Researcher: The target is a bacterial PIN domain-containing protein, and the binder is an 86-residue minibinder.

Target sequence: MVNKFVDTNIFIEVFVRFGNKSDRCKALLKEAKNLQTSSFVFSEIEWVLRSAYELDKRVVVKCLKTVISSNIEIDNKMILVKAIEFYESHTVDWTDCLNIFLIKDDNVREIYSYDKGLSKFNWVKRLEP

Starting design: MKFKFTKNSSDEEIAKELRELAEEGELGLKPIVRALDRREKETGKPAKLEDALEDARDYAEENFGEDEAEFMDEIMKKIKKALEKN

Predicted complex (target, then binder):
């Protein structure tokens, strides 16, 4: 069995749009087997929902959790679960959560960044060049 | 999604319905509501519906690309169809 990739706009059709295209996307995700997506698609979903549709964080988290709990195969799924939980419970950017949890899984604890907001992740040391 | 407004509805009545639908969970309408709210804040007057729809489409295309712009066009078509039906 060869998986088919689900791109960001399919999820956007499901979560916020309406009409025939949206209905077909909903049917696809409900009925199809052997689907996969990537952790990058999660970042695009968050960006579109927060920026284009101005959804509050709780709604965005619910949408991301819906993808996680689906039958869709996802790379780095456990890292995503942890990142979503931290994002839900803290005032932090999604991209920071994803990056910090990815490097935690690799045992990387030092980050070059000018972003002082990274101090909310207490297991990393921020370094400035 | 189904609109209640008719060809006899004012822009203000249509805008009110769009805002209510968005608050009730029709999240796809939020970019249009944002455009309506922005124009009203800038002018101090109720927004003209056609102007707000065009703003939402232009903003979507400039910032999020063709997929979002196409969705704004679909909303415009649904609104126009609802106005013609009644």
């Amino acid at each position: 069995m060869v998986n088919k990739f689900v791109d960001t706009n399919i999820f956007i059709e499901v979560f916020v749009r309406f009409g025939n295209k949206s209905d077909r996307c909903k049917a696809l995700l409900k009925e199809a087997k052997n689907l996969q997506t990537s952790s990058f698609v999660f970042s695009e979903i968050e960006w579109v929902l927060r920026s284009a549709y101005e959804l509050d964080k709780r709604v965005v988290v619910k949408c991301l959790k819906t993808v996680i709990s689906s039958n869709i195969e996802i790379d780095n799924k456990m890292i995503l679960v942890k990142a979503i939980e931290f994002y839900e419970s803290h005032t932090v950017d999604w991209t920071d959560c994803l990056n910090i949890f990815l490097i935690k899984d690799d045992n990387v604890r030092e980050i070059y960044s000018y972003d002082k907001g990274l101090s909310k992740f207490n297991w990393v040391k921020r370094l400035e060049p | 999604m189904k609109f209640k407004f008719t060809k006899n509805s004012s822009d203000e009545e249509i805008a009110k319905e769009l805002r209510e639908l968005a608050e009730e969970g029709e999240l796809g309408l939020k970019p249009i509501v944002r455009a309506l709210d922005r124009r009203e804040k800038e002018t101090g007057k109720p927004a003209k519906l056609e102007d707000a729809l065009e703003d939402a489409r232009d903003y979507a295309e400039e910032n999020f690309g063709e997929d979002e712009a196409e969705f704004m066009d679909e909303i415009m078509k649904k609104i126009k169809k609802a106005l013609e039906k009644n």

How does the design sit?

Modeller: All the structures and effects here are predicted, and real binding may differ. The binder mainly uses helices 2 and 4. Its M1, L29, F71, I75 and K78 gather around the target's loop residue F18, while its G28 makes a backbone hydrogen bond with target V16. Binder P31, E68 and F71 meet target Y53, and F64, on helix 3, lies against the target helix carrying W47, S51 and A52.

Researcher: What does D67→E/E68→M/F71→I do? On helix 4, D67 hydrogen-bonds to target N9, E68 pairs with R17 and hydrogen-bonds to Y53, and F71 rests against R17, F18 and Y53.

Modeller: Predicted affinity decreases sharply, and no reliable pose emerges. Methionine cannot form a salt bridge and isoleucine lacks a flat ring, but the three effects cannot be separated.

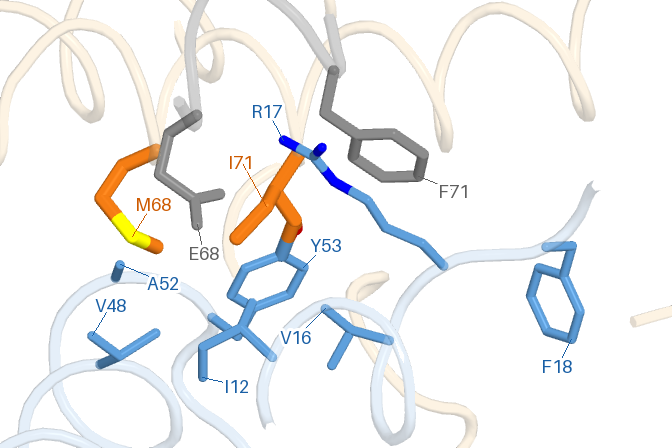
F71→I and E68→M near target R17, F18 and Y53, with old side chains gray, new ones orange and target residues blue. Dashes in these pictures mark polar contacts in a single prediction; the description keeps to bonds found in a majority of the models.

Researcher: And R34→E? This helix 2 arginine hydrogen-bonds to the backbone of target S51 and A52 and forms a salt bridge with E54.

Modeller: It underperforms in silico, and its placement is uncertain. Glutamate cannot donate hydrogen bonds to backbone carbonyls, and it probably repels E54.

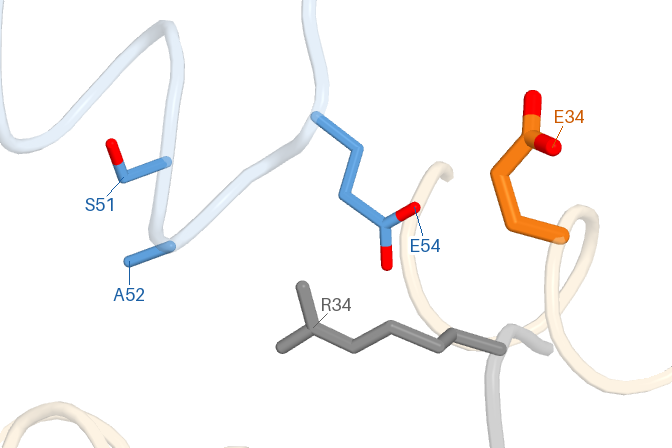
R34→E beside target S51, A52 and E54.

Researcher: I75 on helix 4 touches target F18. How does I75→Q fare?

Modeller: The calculation strongly disfavors it and finds no dependable binding mode. A polar amide is likely a poor replacement for a hydrocarbon against that phenyl ring.

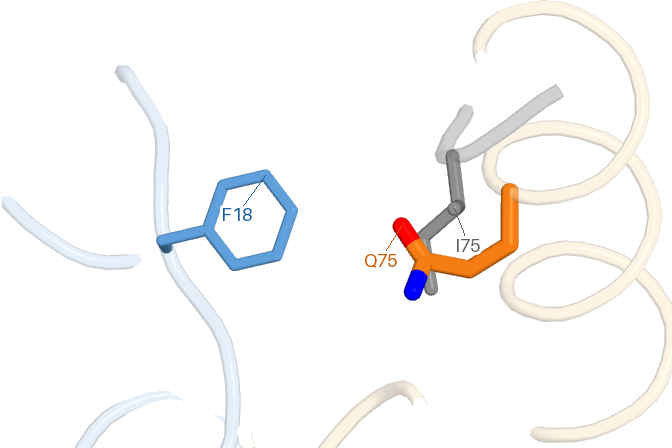
I75→Q next to target F18.

Researcher: What about F71→Y, at the ring that meets target R17, F18 and Y53?

Modeller: Computed binding goes up, and this variant becomes the parent. Y71 keeps R17 and Y53 but lets go of F18, while binder D67 gains a salt bridge with R17. The hydroxyl may suit these partly polar neighbours, though it shows no hydrogen bond to the target.

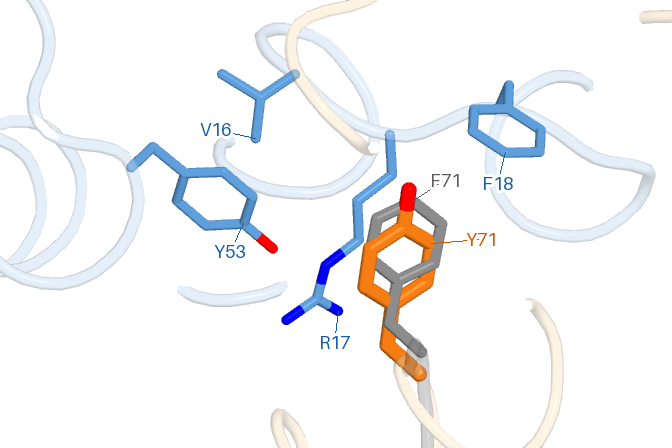
F71→Y among target V16, R17, F18 and Y53.

Researcher: Take L27→F/E68→M/Y71→H. L27 on helix 2 contacts target V16 and L55, while E68 and Y71 both engage R17 and Y53.

Modeller: This is predicted to be highly deleterious, with no trustworthy pose. Losing the acid at 68 could account for it, but so could the bulkier ring at 27 or the smaller one at 71.

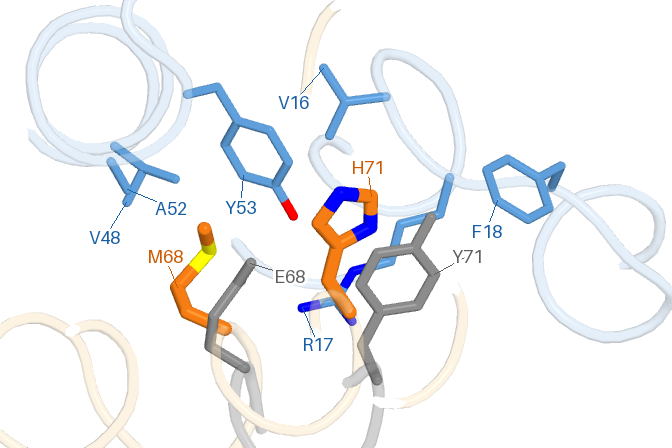
E68→M and Y71→H near target R17, A52 and Y53.

Researcher: How about K30→E/Y71→W? K30 on helix 2 lies along target Y53 and L55, and Y71 along R17 and Y53.

Modeller: Predicted affinity decreases. W71 adds F18 to its contacts, but E30 retains only L55. Binder R34 trades its bonds to S51 and A52 for one to the E54 backbone, and binder R38 takes over its salt bridge. Either the new acid near target E54 or the larger ring might drive that shift.

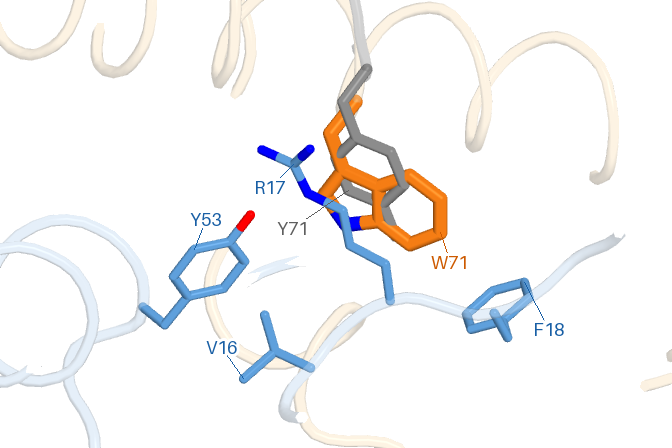
Y71→W beside target R17, F18 and Y53.

Researcher: Consider E68→R/E74→D. In the parent, these helix 4 glutamates form salt bridges with target R17 and K21, respectively.

Modeller: It underperforms badly in silico, and the model cannot place it with confidence. Arginine at 68 would face another positive charge in R17, the likelier problem, although the shortened acid may contribute.

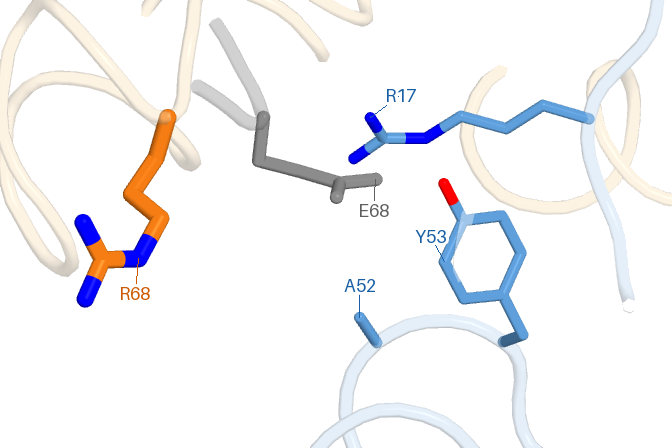
E68→R laid onto the parent's pose, near target R17, A52 and Y53.

Researcher: What happens with L27→M/P31→N on helix 2? The leucine contacts target V16 and L55, and the proline sits against Y53.

Modeller: Computed binding goes down steeply, leaving the pose unresolved. Proline offers a rigid, nonpolar surface to the tyrosine, which asparagine probably cannot match. The more flexible methionine may also play a part.

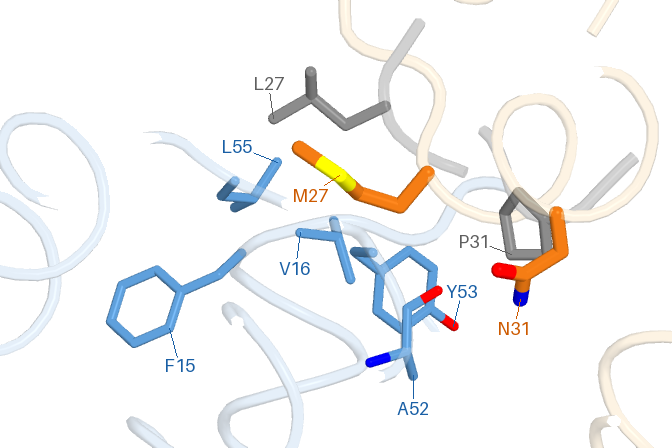
L27→M and P31→N laid onto the parent's pose, near target V16, Y53 and L55.

Researcher: And L29→Y/Y71→Q/E74→Y? L29 touches target F18, Y71 covers R17 and Y53, and E74 pairs with K21.

Modeller: The variant is heavily disfavored by the calculation and has no credible pose. It removes a central ring and a salt bridge while adding bulk beside F18, any of which could hurt.

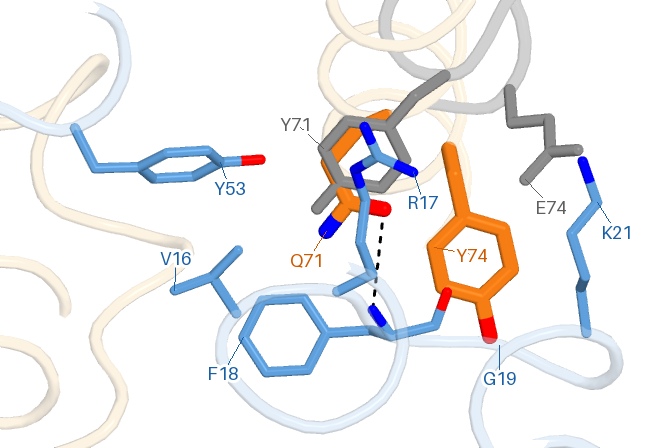
Y71→Q and E74→Y near target R17, F18, K21 and Y53.

Researcher: What of F64→A/E68→Q? F64 lies on target W47, S51 and A52, and E68 bonds to R17 and Y53.

Modeller: The pair is predicted to be deleterious. A64 only grazes W47 and A52, and binder K78 slips off F18. Q68 hydrogen-bonds to both R17 and Y53 and touches A52, but the charge pairing is gone. Reduced burial and weaker electrostatics are both plausible causes.

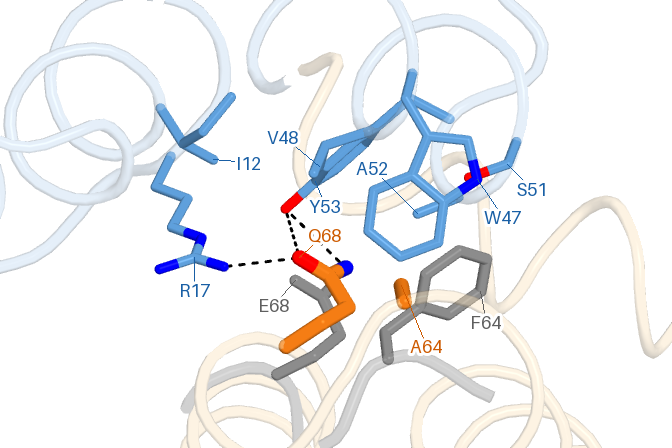
F64→A and E68→Q against target R17, W47, A52 and Y53.

Researcher: How does K30→M/A47→V/Y71→F compare? K30 meets target Y53 and L55, the binder's loop residue A47 has no lasting contact, and Y71 meets R17 and Y53.

Modeller: It is predicted to be neutral, so the parent stays. F71 regains F18, M30 keeps only L55, and V47 remains uninvolved. Elsewhere, binder L27 reaches V59, L29 leaves F18, and R34 moves from S51 and A52 toward E54 and D56. The gains and losses may simply cancel.

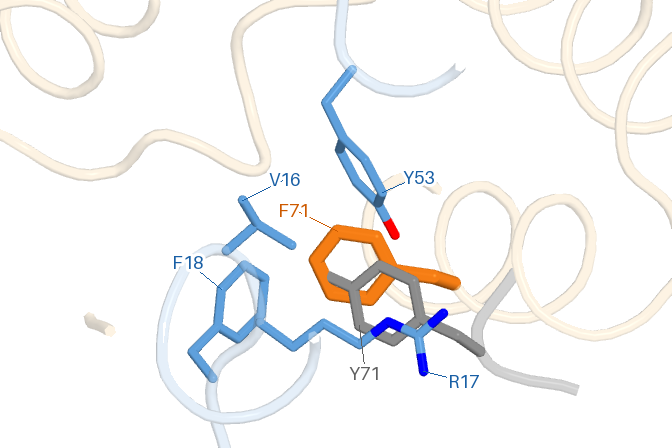
Y71→F among target R17, F18 and Y53.

Researcher: Now T6→N/F64→I. T6 is in a binder loop without steady target contact, and F64 covers target W47, S51 and A52.

Modeller: This one outperforms the parent in silico and replaces it. I64 keeps the same partners, binder E68 picks up A52, and N6 makes no stable contact. That patch apparently accepts a branched hydrophobe as well as a ring, though neither substitution can claim the gain alone.

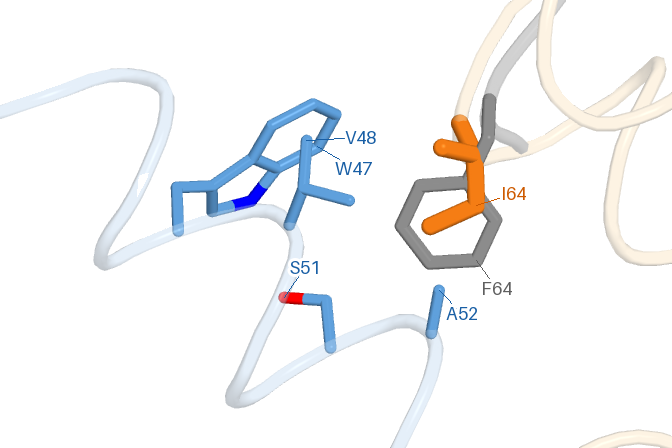
F64→I against target W47, V48, S51 and A52.

Researcher: And I64→F/I75→A/K78→V? I64 lies on target W47, S51 and A52, while I75 and K78 on helix 4 both touch F18.

Modeller: Predicted affinity increases, making this the parent, with N6 and Y71 carried along. All three positions keep their partners. Binder Y71 now reaches F18 and K30 reaches E54, while E68 leaves A52. Compact nonpolar side chains may let F18 settle more snugly, but their effect is not separated from the return of F64.

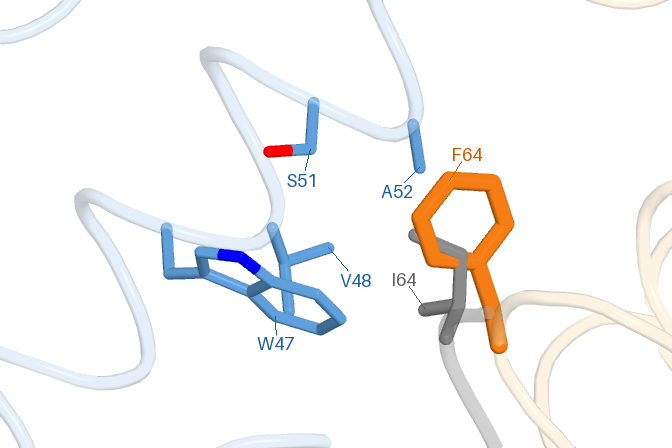
I64→F against target W47, V48, S51 and A52.

Researcher: What does E68→L do by itself, given the glutamate's salt bridge to target R17 and hydrogen bond to Y53?

Modeller: Computed binding goes down a long way. L68 merely brushes A52, and binder D67 loses contact with N9. This substitution isolates position 68, and it suggests that hydrophobic bulk cannot stand in for those polar bonds.

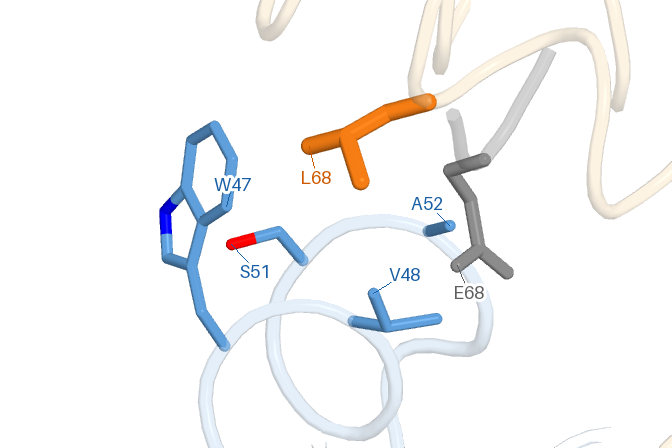
E68→L near target W47, S51 and A52, with the parent laid onto the variant's pose.

Researcher: Binder M1, in the N-terminal loop, and A75 both contact target F18. What about M1→I/A75→Y?

Modeller: The calculation disfavors it by a wide margin, and no convincing complex forms. Tyrosine may be too large or polar for a position that accommodates alanine and isoleucine, though the branched residue at 1 could also interfere.

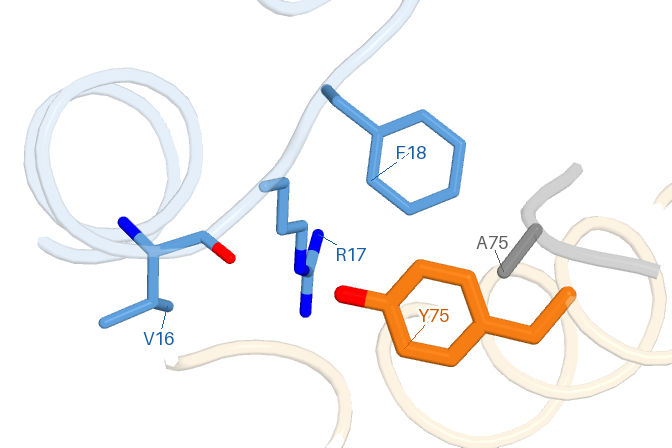
A75→Y near target V16, R17 and F18.

Researcher: And M1→I/G28→E/Y71→W? M1 touches target F18, G28 bonds to the V16 backbone, and Y71 contacts R17, F18 and Y53.

Modeller: Predicted affinity decreases greatly, with the binder's position in doubt. Glycine probably allows a close backbone approach that glutamate would obstruct. However, I1 and W71 each appear in another disfavored variant, so the cause remains open.

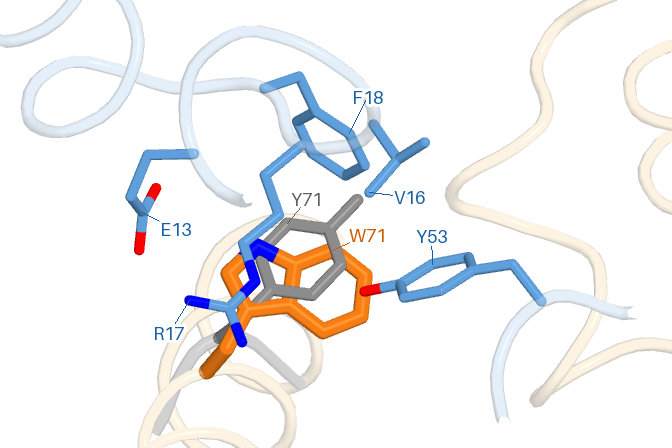
Y71→W near target V16, R17, F18 and Y53.

Researcher: What about E74→D alone? In this parent, E74 rests on target G19 and hydrogen-bonds to the N20 backbone.

Modeller: Computed binding is essentially unchanged, and the parent keeps E74. The shorter aspartate gives up those contacts and just skims K21, so they seem to contribute little. That also points toward R68 as the trouble in E68→R/E74→D, although the parent differs.

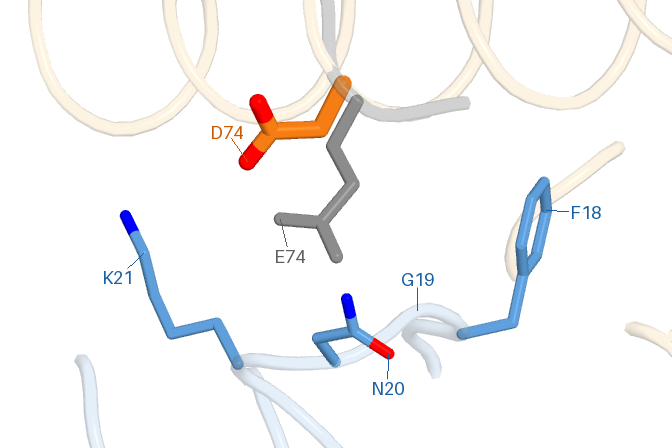
E74→D beside target G19, N20 and K21.

Researcher: How does M1→F/K30→F fare? M1 contacts target F18, and K30 runs along Y53, E54 and L55.

Modeller: It underperforms severely in silico. F1 still touches F18, but F30 holds only L55. Binder R34 loses its bond to S51, and D67 loses N9. The rigid rings may displace the binder, and phenylalanine lacks lysine's charge near E54.

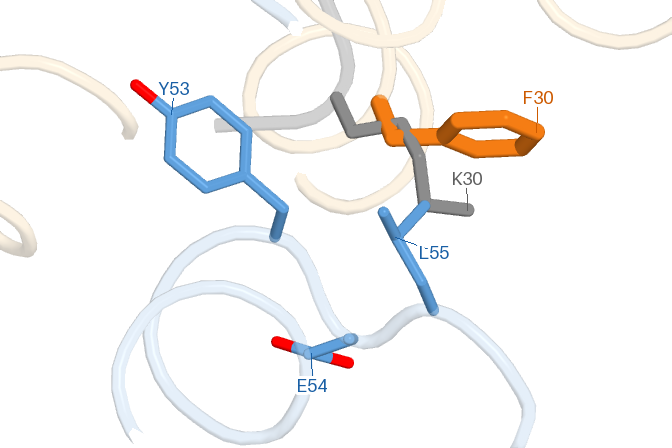
K30→F beside target Y53, E54 and L55.

Researcher: Which design comes out best overall?

Modeller: The one carrying T6→N/F71→Y/I75→A/K78→V relative to the start. Its predicted binding is far better, and its interface is modelled with confidence.

Final design: MKFKFNKNSSDEEIAKELRELAEEGELGLKPIVRALDRREKETGKPAKLEDALEDARDYAEENFGEDEAEYMDEAMKVIKKALEKN

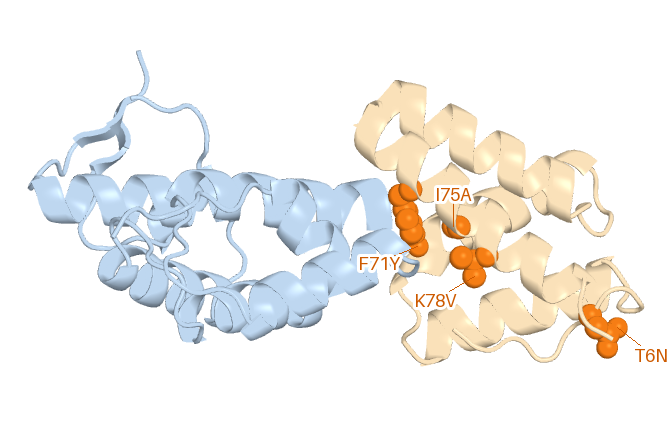
The whole final complex, with the target pale blue, the binder pale orange and side chains that differ from the start as orange spheres.

Researcher: So what does this target want from a binder?

Modeller: The predictions favor glutamate at binder position 68 to engage target R17 and Y53, and arginine at 34 for E54 and the backbone of S51 and A52. They favor tyrosine at 71, with phenylalanine a workable alternative, and a substantial hydrophobe, phenylalanine or isoleucine, at 64 against target W47. Around target F18, the best design uses modest nonpolar side chains: M1, L29, A75 and V78. Keeping binder L27, G28, K30 and P31 looks prudent, though they are only changed in combinations, while 74 accepts either acid.

The clearest things to avoid are leucine in place of the acid at 68, a charge reversal at 34, and a polar amide at 75. With less certainty, the predictions also argue against a positive charge at 68, losing the ring at 71, and crowding F18 with large aromatics.